Student: The target is a GNAT family acetyltransferase from Rhodobacterales, and its site spans helices, strands and loops.

Target sequence: MTGGSITLRPATRDDAALILILEEAGMRPYAEALWGVWTPSATPDTLDLSNHDMIEVAGQDVGCVATAWHTDHLRLRKLYIGPDSRRQGIGASTLARVFQAAAAQGMPLRLSVLTSNRDAARFYLRDGFEAISHDAERIMFERPPSRTQASA

Starting minibinder: MTLEELLELYEKDPDAFKKRYGNEAEIVAEQAKELAKIKDKKKREELFKKHIRQFEFLNSDDGLVVPAQ

The predicted pose of the binder on its target:
Amino acid sequence: MTGGSITLRPATRDDAALILILEEAGMRPYAEALWGVWTPSATPDTLDLSNHDMIEVAGQDVGCVATAWHTDHLRLRKLYIGPDSRRQGIGASTLARVFQAAAAQGMPLRLSVLTSNRDAARFYLRDGFEAISHDAERIMFERPPSRTQASA
Amino acid sequence: MTLEELLELYEKDPDAFKKRYGNEAEIVAEQAKELAKIKDKKKREELFKKHIRQFEFLNSDDGLVVPAQ
Repeated sequence: MTGGSITLRPATRDDAALILILEEAGMRPYAEALWGVWTPSATPDTLDLSNHDMIEVAGQDVGCVATAWHTDHLRLRKLYIGPDSRRQGIGASTLARVFQAAAAQGMPLRLSVLTSNRDAARFYLRDGFEAISHDAERIMFERPPSRTQASA
Repeated sequence: MTLEELLELYEKDPDAFKKRYGNEAEIVAEQAKELAKIKDKKKREELFKKHIRQFEFLNSDDGLVVPAQ
């Protein structure tokens, strides 16, 4: 309901610094809890922007999302919402769009959550994902395409 | 590979270093140089292993993490 209409636009090099800020804001507490350290994954000049979109609400960049198609699934690689824009349904709306894209191709959606991020794990379980594997550092979740089909 | 071996590779064979660490080679090298300032050799090697593990995790398809919203 809330979260309004989101717009996904392809990221450009001008967005790379913001993407890295969003990544640090979203990941650093959980990476530090798990490993005790934090280092950025890239610089603004080197970040691979393939399949990155900026999430816009009312003309403002509020987050980013990145995916990768694999032969048998869609991988959600990044979903970061800025701290001031969280808890407004923006992440859920974006996730629904990504799931719909995977489901339109008959494929499941996969993602990983750090084991230190218990709130994220709970969120994805409630959103229809199932844990399909785990290790000490991460849980791999999968949500199969919709089962609303009546035919067999 | 130890921190010292990584920095030696960076200094003596930069092409091999870039091949090993890709587009993010400069981040890896700069972090290693900062860790090398730590005088406790055991501590700097432990921190080095943690930073490399995190770097590999964040830059792989299987290691990415999606925070809840």

Tutor: Every structure and outcome here is computed, with nothing measured. Each mutant is compared with the working design, the best so far.

Student: What does E24L+V66E do to the binder?

Tutor: Glu24 touches target Ala42 and hydrogen-bonds to Thr46, while Val66, in the binder's tail, lies against target Leu76, Leu79 and Tyr124. The mutant ranks worse. It has no reliable pose, but a charge probably suits that hydrophobic patch poorly.

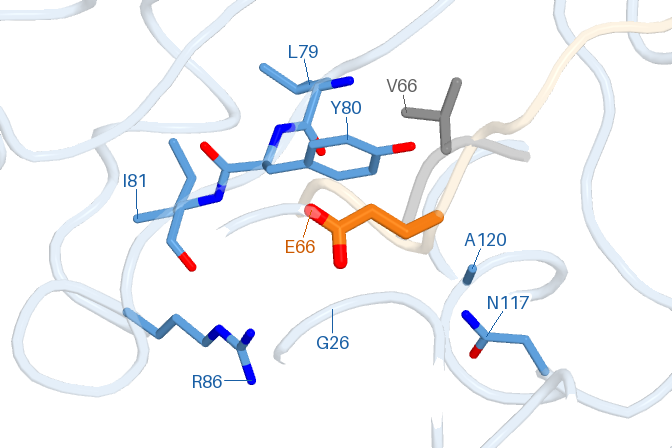
V66E is shown with the old side chain gray, the new one orange, and target residues including Leu79, Tyr80 and Ile81 blue. In every panel, a dashed line is a polar contact in that particular model; only those that persist from model to model count as bonds in the text.

Student: And K50I+L58R+D62P+P67R?

Tutor: Lys50 meets target Trp35, Leu58 target Trp38, and Pro67 target Gly26 and Tyr80; Asp62 forms a salt bridge with target Arg75. The predicted effect is negative. Placement is uncertain, so losing that bridge is only one possible cause.

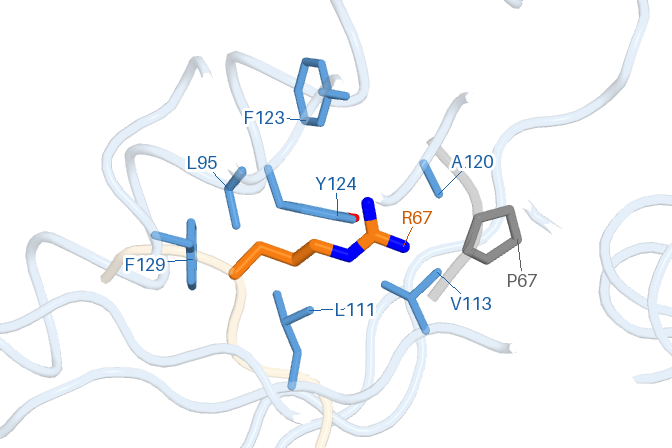
P67R appears with target Leu111, Phe123 and Tyr124.

Student: What about N23E alone?

Tutor: Asn23, in a binder loop, rests on target Thr46. The substitution is predicted to be helpful and is kept. Glu23 retains that contact, while binder Glu24 approaches the like-charged target Asp48, so the contacts don't explain the gain.

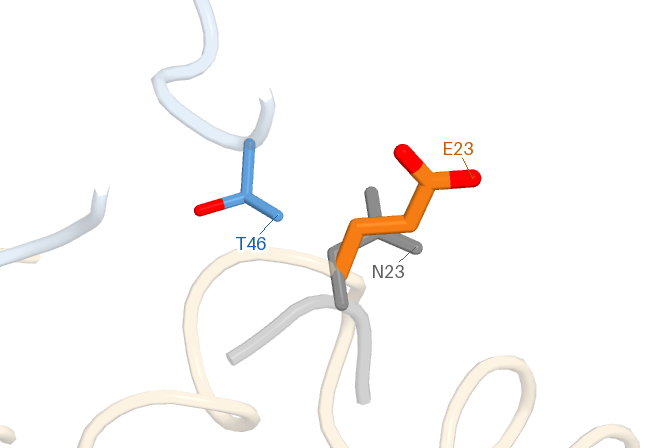
N23E is drawn with target Thr46.

Student: How does E23F+L58S+P67A+Q69F fare?

Tutor: In the working design, Glu23 touches target Thr46, Leu58 target Met27, Trp38 and Ser41, and Pro67 target Arg86; Gln69 hydrogen-bonds to target Arg87. This mutant ranks far worse. Without a dependable pose, I can't separate the substitutions' effects.

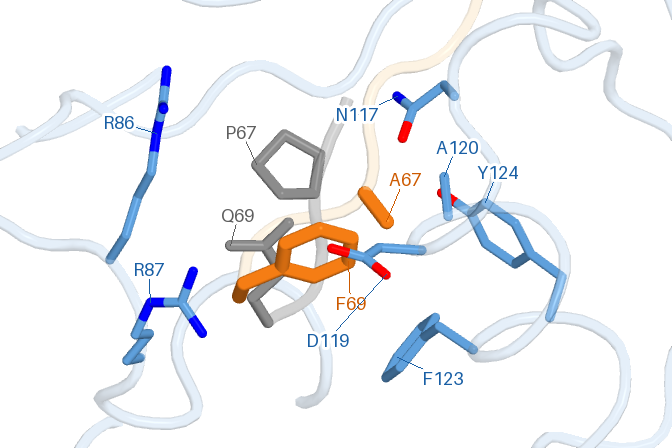
Q69F and P67A appear with target Arg86, Arg87 and Phe123.

Student: And V65Y?

Tutor: Val65 currently sits against target Leu76 and Tyr124. Tyrosine is predicted to be harmful. Its contacts are unresolved; perhaps the larger ring doesn't fit this arrangement of the tail.

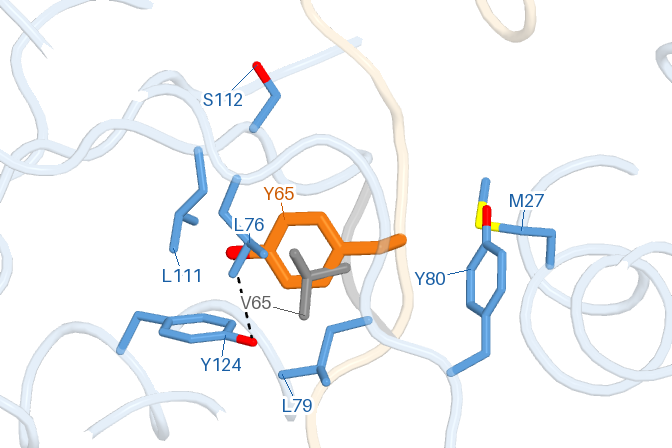
V65Y is shown with target Met27, Leu76 and Tyr124.

Student: What happens with E24Q+L64W+V65Y+P67N?

Tutor: Glu24 lies by target Ala42 and Asp48, Leu64 by target Met27, Val65 by target Leu76 and Tyr124, and Pro67 by target Arg86. The combination ranks better and becomes the working design.

Gln24 sheds the like-charge pairing and hydrogen-bonds to target Thr46. Trp64 lies along target Arg77 and Lys78, and Tyr65 meets target Met27, Ser112 and Leu114. Asn67 bonds to the backbone of target Gly26 and pairs backbones with target Leu79. Tyrosine may be tolerated now because the tail sits differently, though no single substitution can take credit.

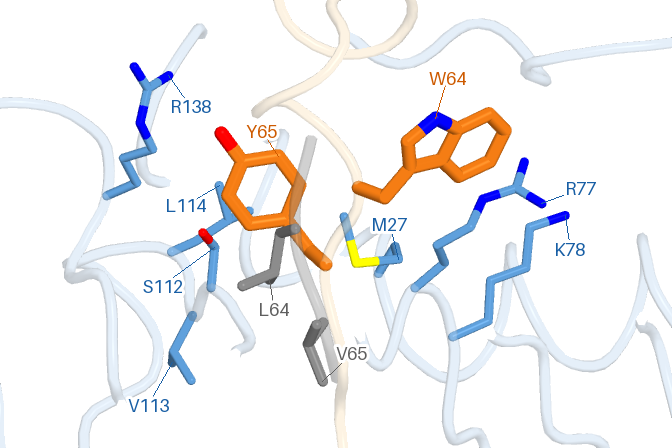
V65Y and L64W appear with target Met27, Arg77, Lys78 and Leu114.

Student: What of I27K+F57R?

Tutor: Ile27, in the binder's third helix, touches target Ala42 and Thr43. Phe57, in the fourth, contacts target Trp35, Leu114, Glu137 and Arg138. The mutant is predicted to bind far worse. Lys27 bonds to the backbone of target Pro40. Arg57 forms salt bridges with target Asp135 and Glu137, but loses Leu114 and sits near the positive Arg138. The bridges may not repay the lost hydrophobic packing.

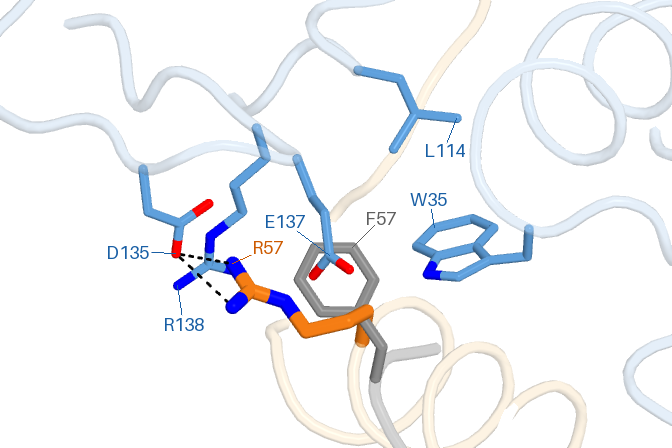
F57R is drawn with target Trp35, Asp135, Glu137 and Arg138.

Student: And Q24N+Q31F?

Tutor: Gln24 touches target Ser41 and Ala42 and bonds to Thr46; Gln31 only grazes target Thr39. The pair ranks worse. Asn24 keeps just target Ser41, plausibly because it is shorter, and Phe31 finds no lasting partner.

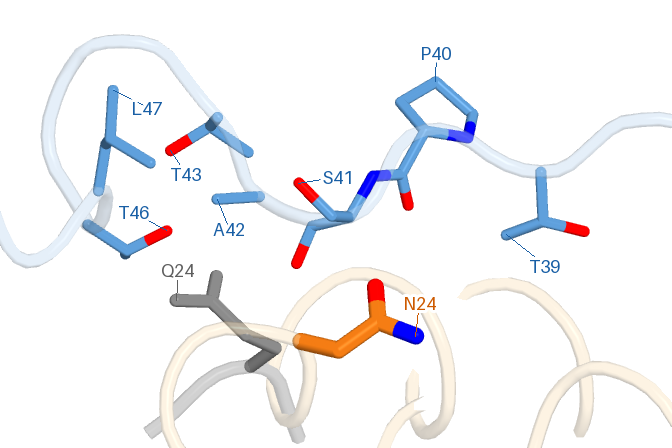
Q24N appears with target Ser41, Ala42 and Thr46.

Student: How about Q24L+Y65Q?

Tutor: Gln24 bonds to target Thr46, and Tyr65 rests against target Met27, Ser112 and Leu114. The predicted effect is strongly negative. No clear pose emerges, but leucine's side chain cannot hydrogen-bond and glutamine lacks a ring, and either might matter.

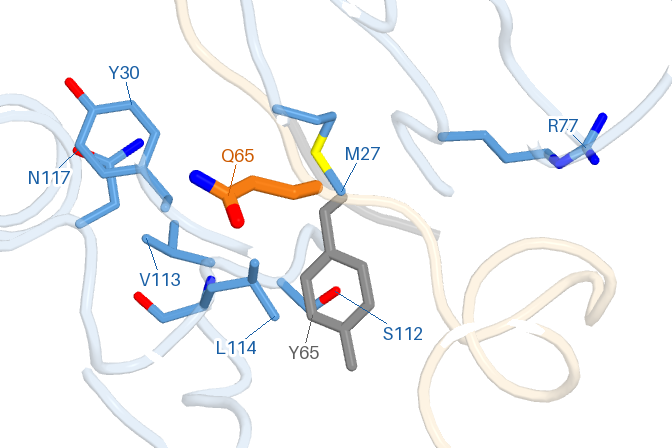
Y65Q is shown with target Met27, Ser112 and Leu114.

Student: What does E23D+F57E do?

Tutor: Glu23 brushes target Thr46, while Phe57 sits among target Trp35, Leu114, Glu137 and Arg138. This is predicted to be very harmful. The geometry is uncertain, though swapping a ring for an acid beside target Glu137 could cost packing and add repulsion.

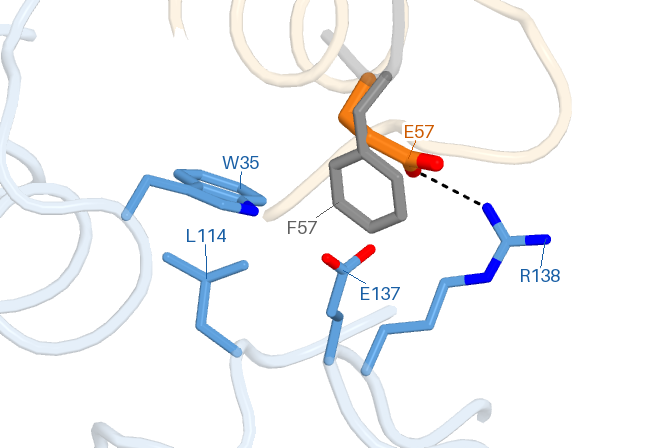
F57E appears with target Trp35, Leu114, Glu137 and Arg138.

Student: And Q24F+Q54S?

Tutor: Gln24 bonds to target Thr46. Gln54 lies against target Trp35 and Trp38 and bonds to the target backbone at Val37 and Thr39. The mutant ranks far worse and cannot be placed reliably. Serine may be too short for those bonds, and phenylalanine offers no polar side chain.

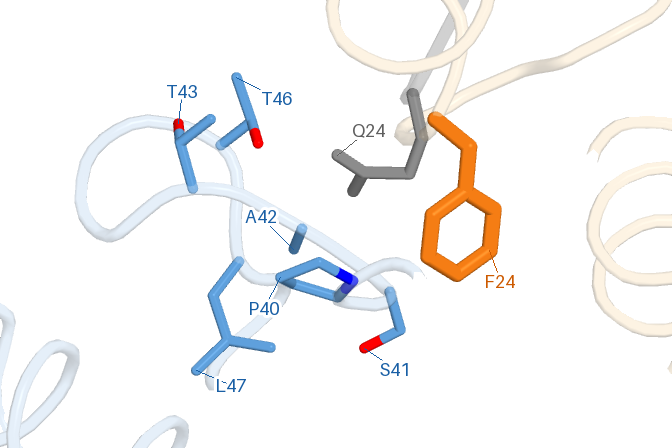
Q24F is drawn with target Ser41, Ala42 and Thr46.

Student: What about L58Q+Q69V?

Tutor: Leu58 now only skims target Met27, and Gln69 target Arg86 and Arg87. The predicted effect is positive, and both carry forward. Gln58 bonds to the backbone of target Thr39, and Val69 meets target Phe123. Binder Glu23 also takes over from Gln24 in bonding to target Thr46. Replacing marginal contacts with better-matched ones may explain the gain.

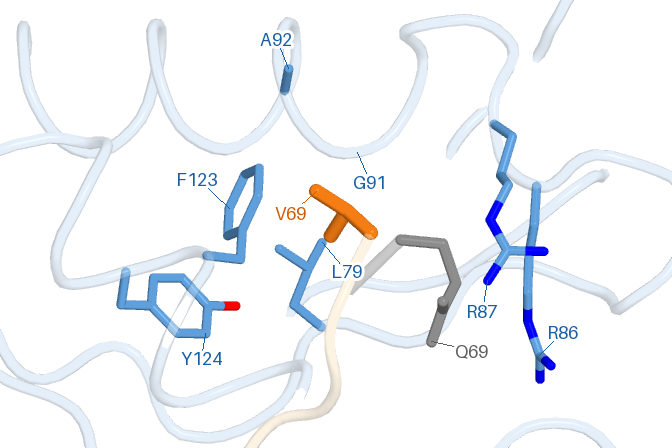
Q69V appears with target Arg86, Arg87 and Phe123.

Student: How does I27L+W64F compare?

Tutor: Ile27 contacts target Pro40, Ala42 and Thr43, and Trp64 target Arg77 and Lys78. It ranks worse. Leu27 loses target Pro40, and binder Gln54 loses a bond to target Thr39. Phe64 keeps the same partners, though its smaller ring may cover them less well.

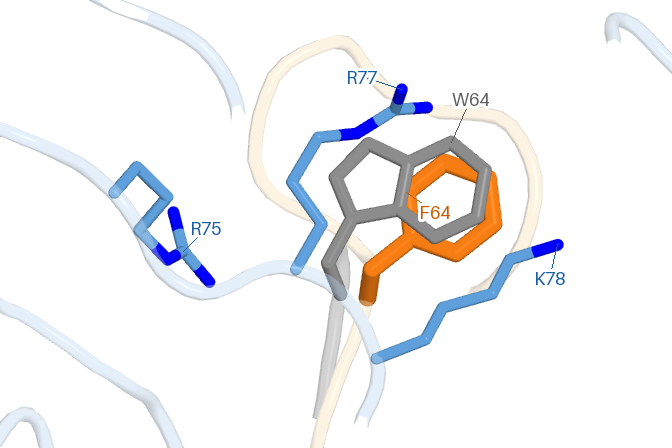
W64F is shown with target Arg75, Arg77 and Lys78.

Student: And I27L+V66A?

Tutor: Ile27 has those same contacts. Val66 touches target Leu76, Lys78, Leu79, Leu111 and Tyr124 and pairs backbones with Ser112. The mutant is predicted to bind better and becomes the working design. Leu27 retains target Pro40 this time. Ala66 keeps only target Leu76 and the Ser112 pairing, but binder Ala68 gains a backbone bond with target Leu79. A smaller side chain may let the tail settle against that strand, although neither substitution is isolated.

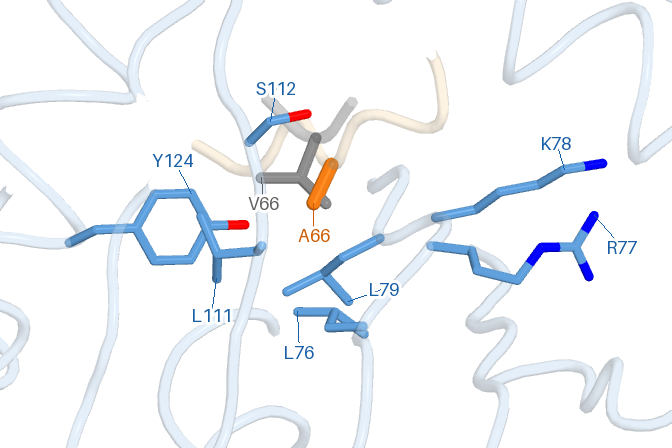
V66A appears with target Leu76, Leu79 and Ser112.

Student: What happens with Q31L+K50R?

Tutor: Gln31 lightly touches target Thr39, and Lys50 rests on target Val37. The pair is predicted to be harmful. Both new residues keep those contacts, while bonding to target Thr46 shifts from binder Glu23 to Gln24. The cause is unclear.

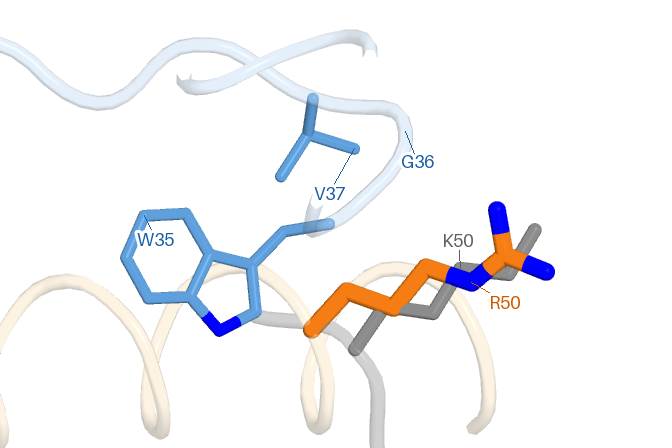
K50R is drawn with target Trp35, Gly36 and Val37.

Student: And E23D+Q54T+F57Y+A66L?

Tutor: Glu23 bonds to target Thr46 and Asp48, and Gln54 to the target backbone at Val37 and Thr39. Phe57 occupies the patch around target Trp35, and Ala66 touches target Leu76. This ranks far worse, with no trustworthy pose. Shorter reach at 54 or crowding at 66 could contribute.

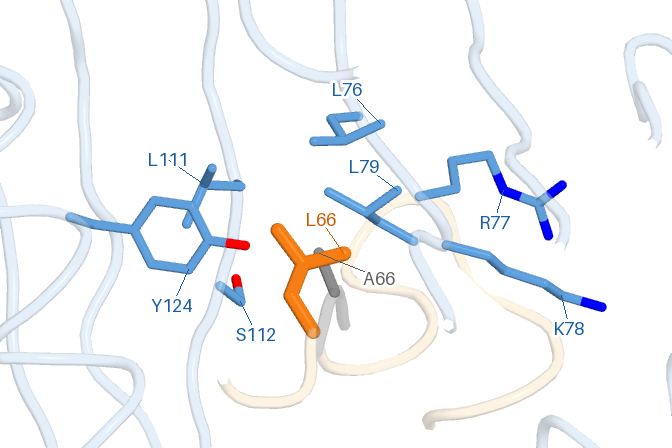
A66L appears with target Leu76, Leu79 and Tyr124.

Student: Which design is best overall?

Tutor: The one carrying N23E+E24Q+I27L+L58Q+L64W+V65Y+V66A+P67N+Q69V. It ranks far better than the start, and its predicted interface is confident.

Its sequence: MTLEELLELYEKDPDAFKKRYGEQAELVAEQAKELAKIKDKKKREELFKKHIRQFEFQNSDDGWYANAV

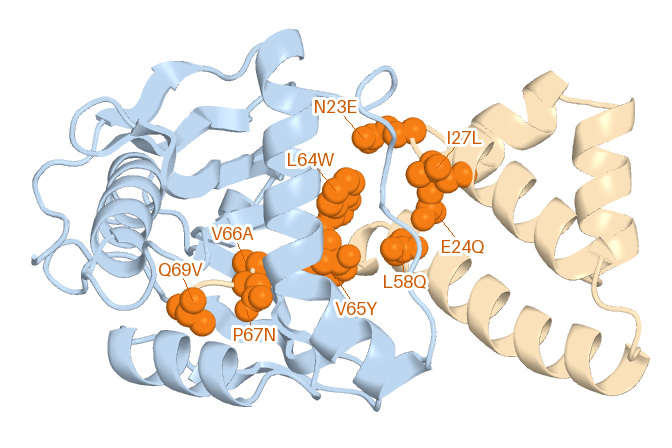
The final complex shows the target pale blue, the binder pale orange, and side chains differing from the start as orange spheres.

Student: So what does this target want from a binder?

Tutor: The predictions favor a tail whose backbone pairs with target Arg77, Leu79 and Ser112. That tail has aromatics at 64 and 65, a small residue at 66, asparagine at 67 and valine at 69. On the binder's fourth helix, they favor glutamines at 54 and 58 to reach the target backbone, and phenylalanine at 57 against target Trp35. Binder Glu23, Gln24 and an aliphatic residue at 27 cover the target loop from Pro40 to Asp48.

They disfavor mutants with charges at 27, 57 or 66, shorter side chains at 54, hydrophobic ones at 24, or Tyr65 introduced alone. Most substitutions come in groups, so these preferences remain inferences.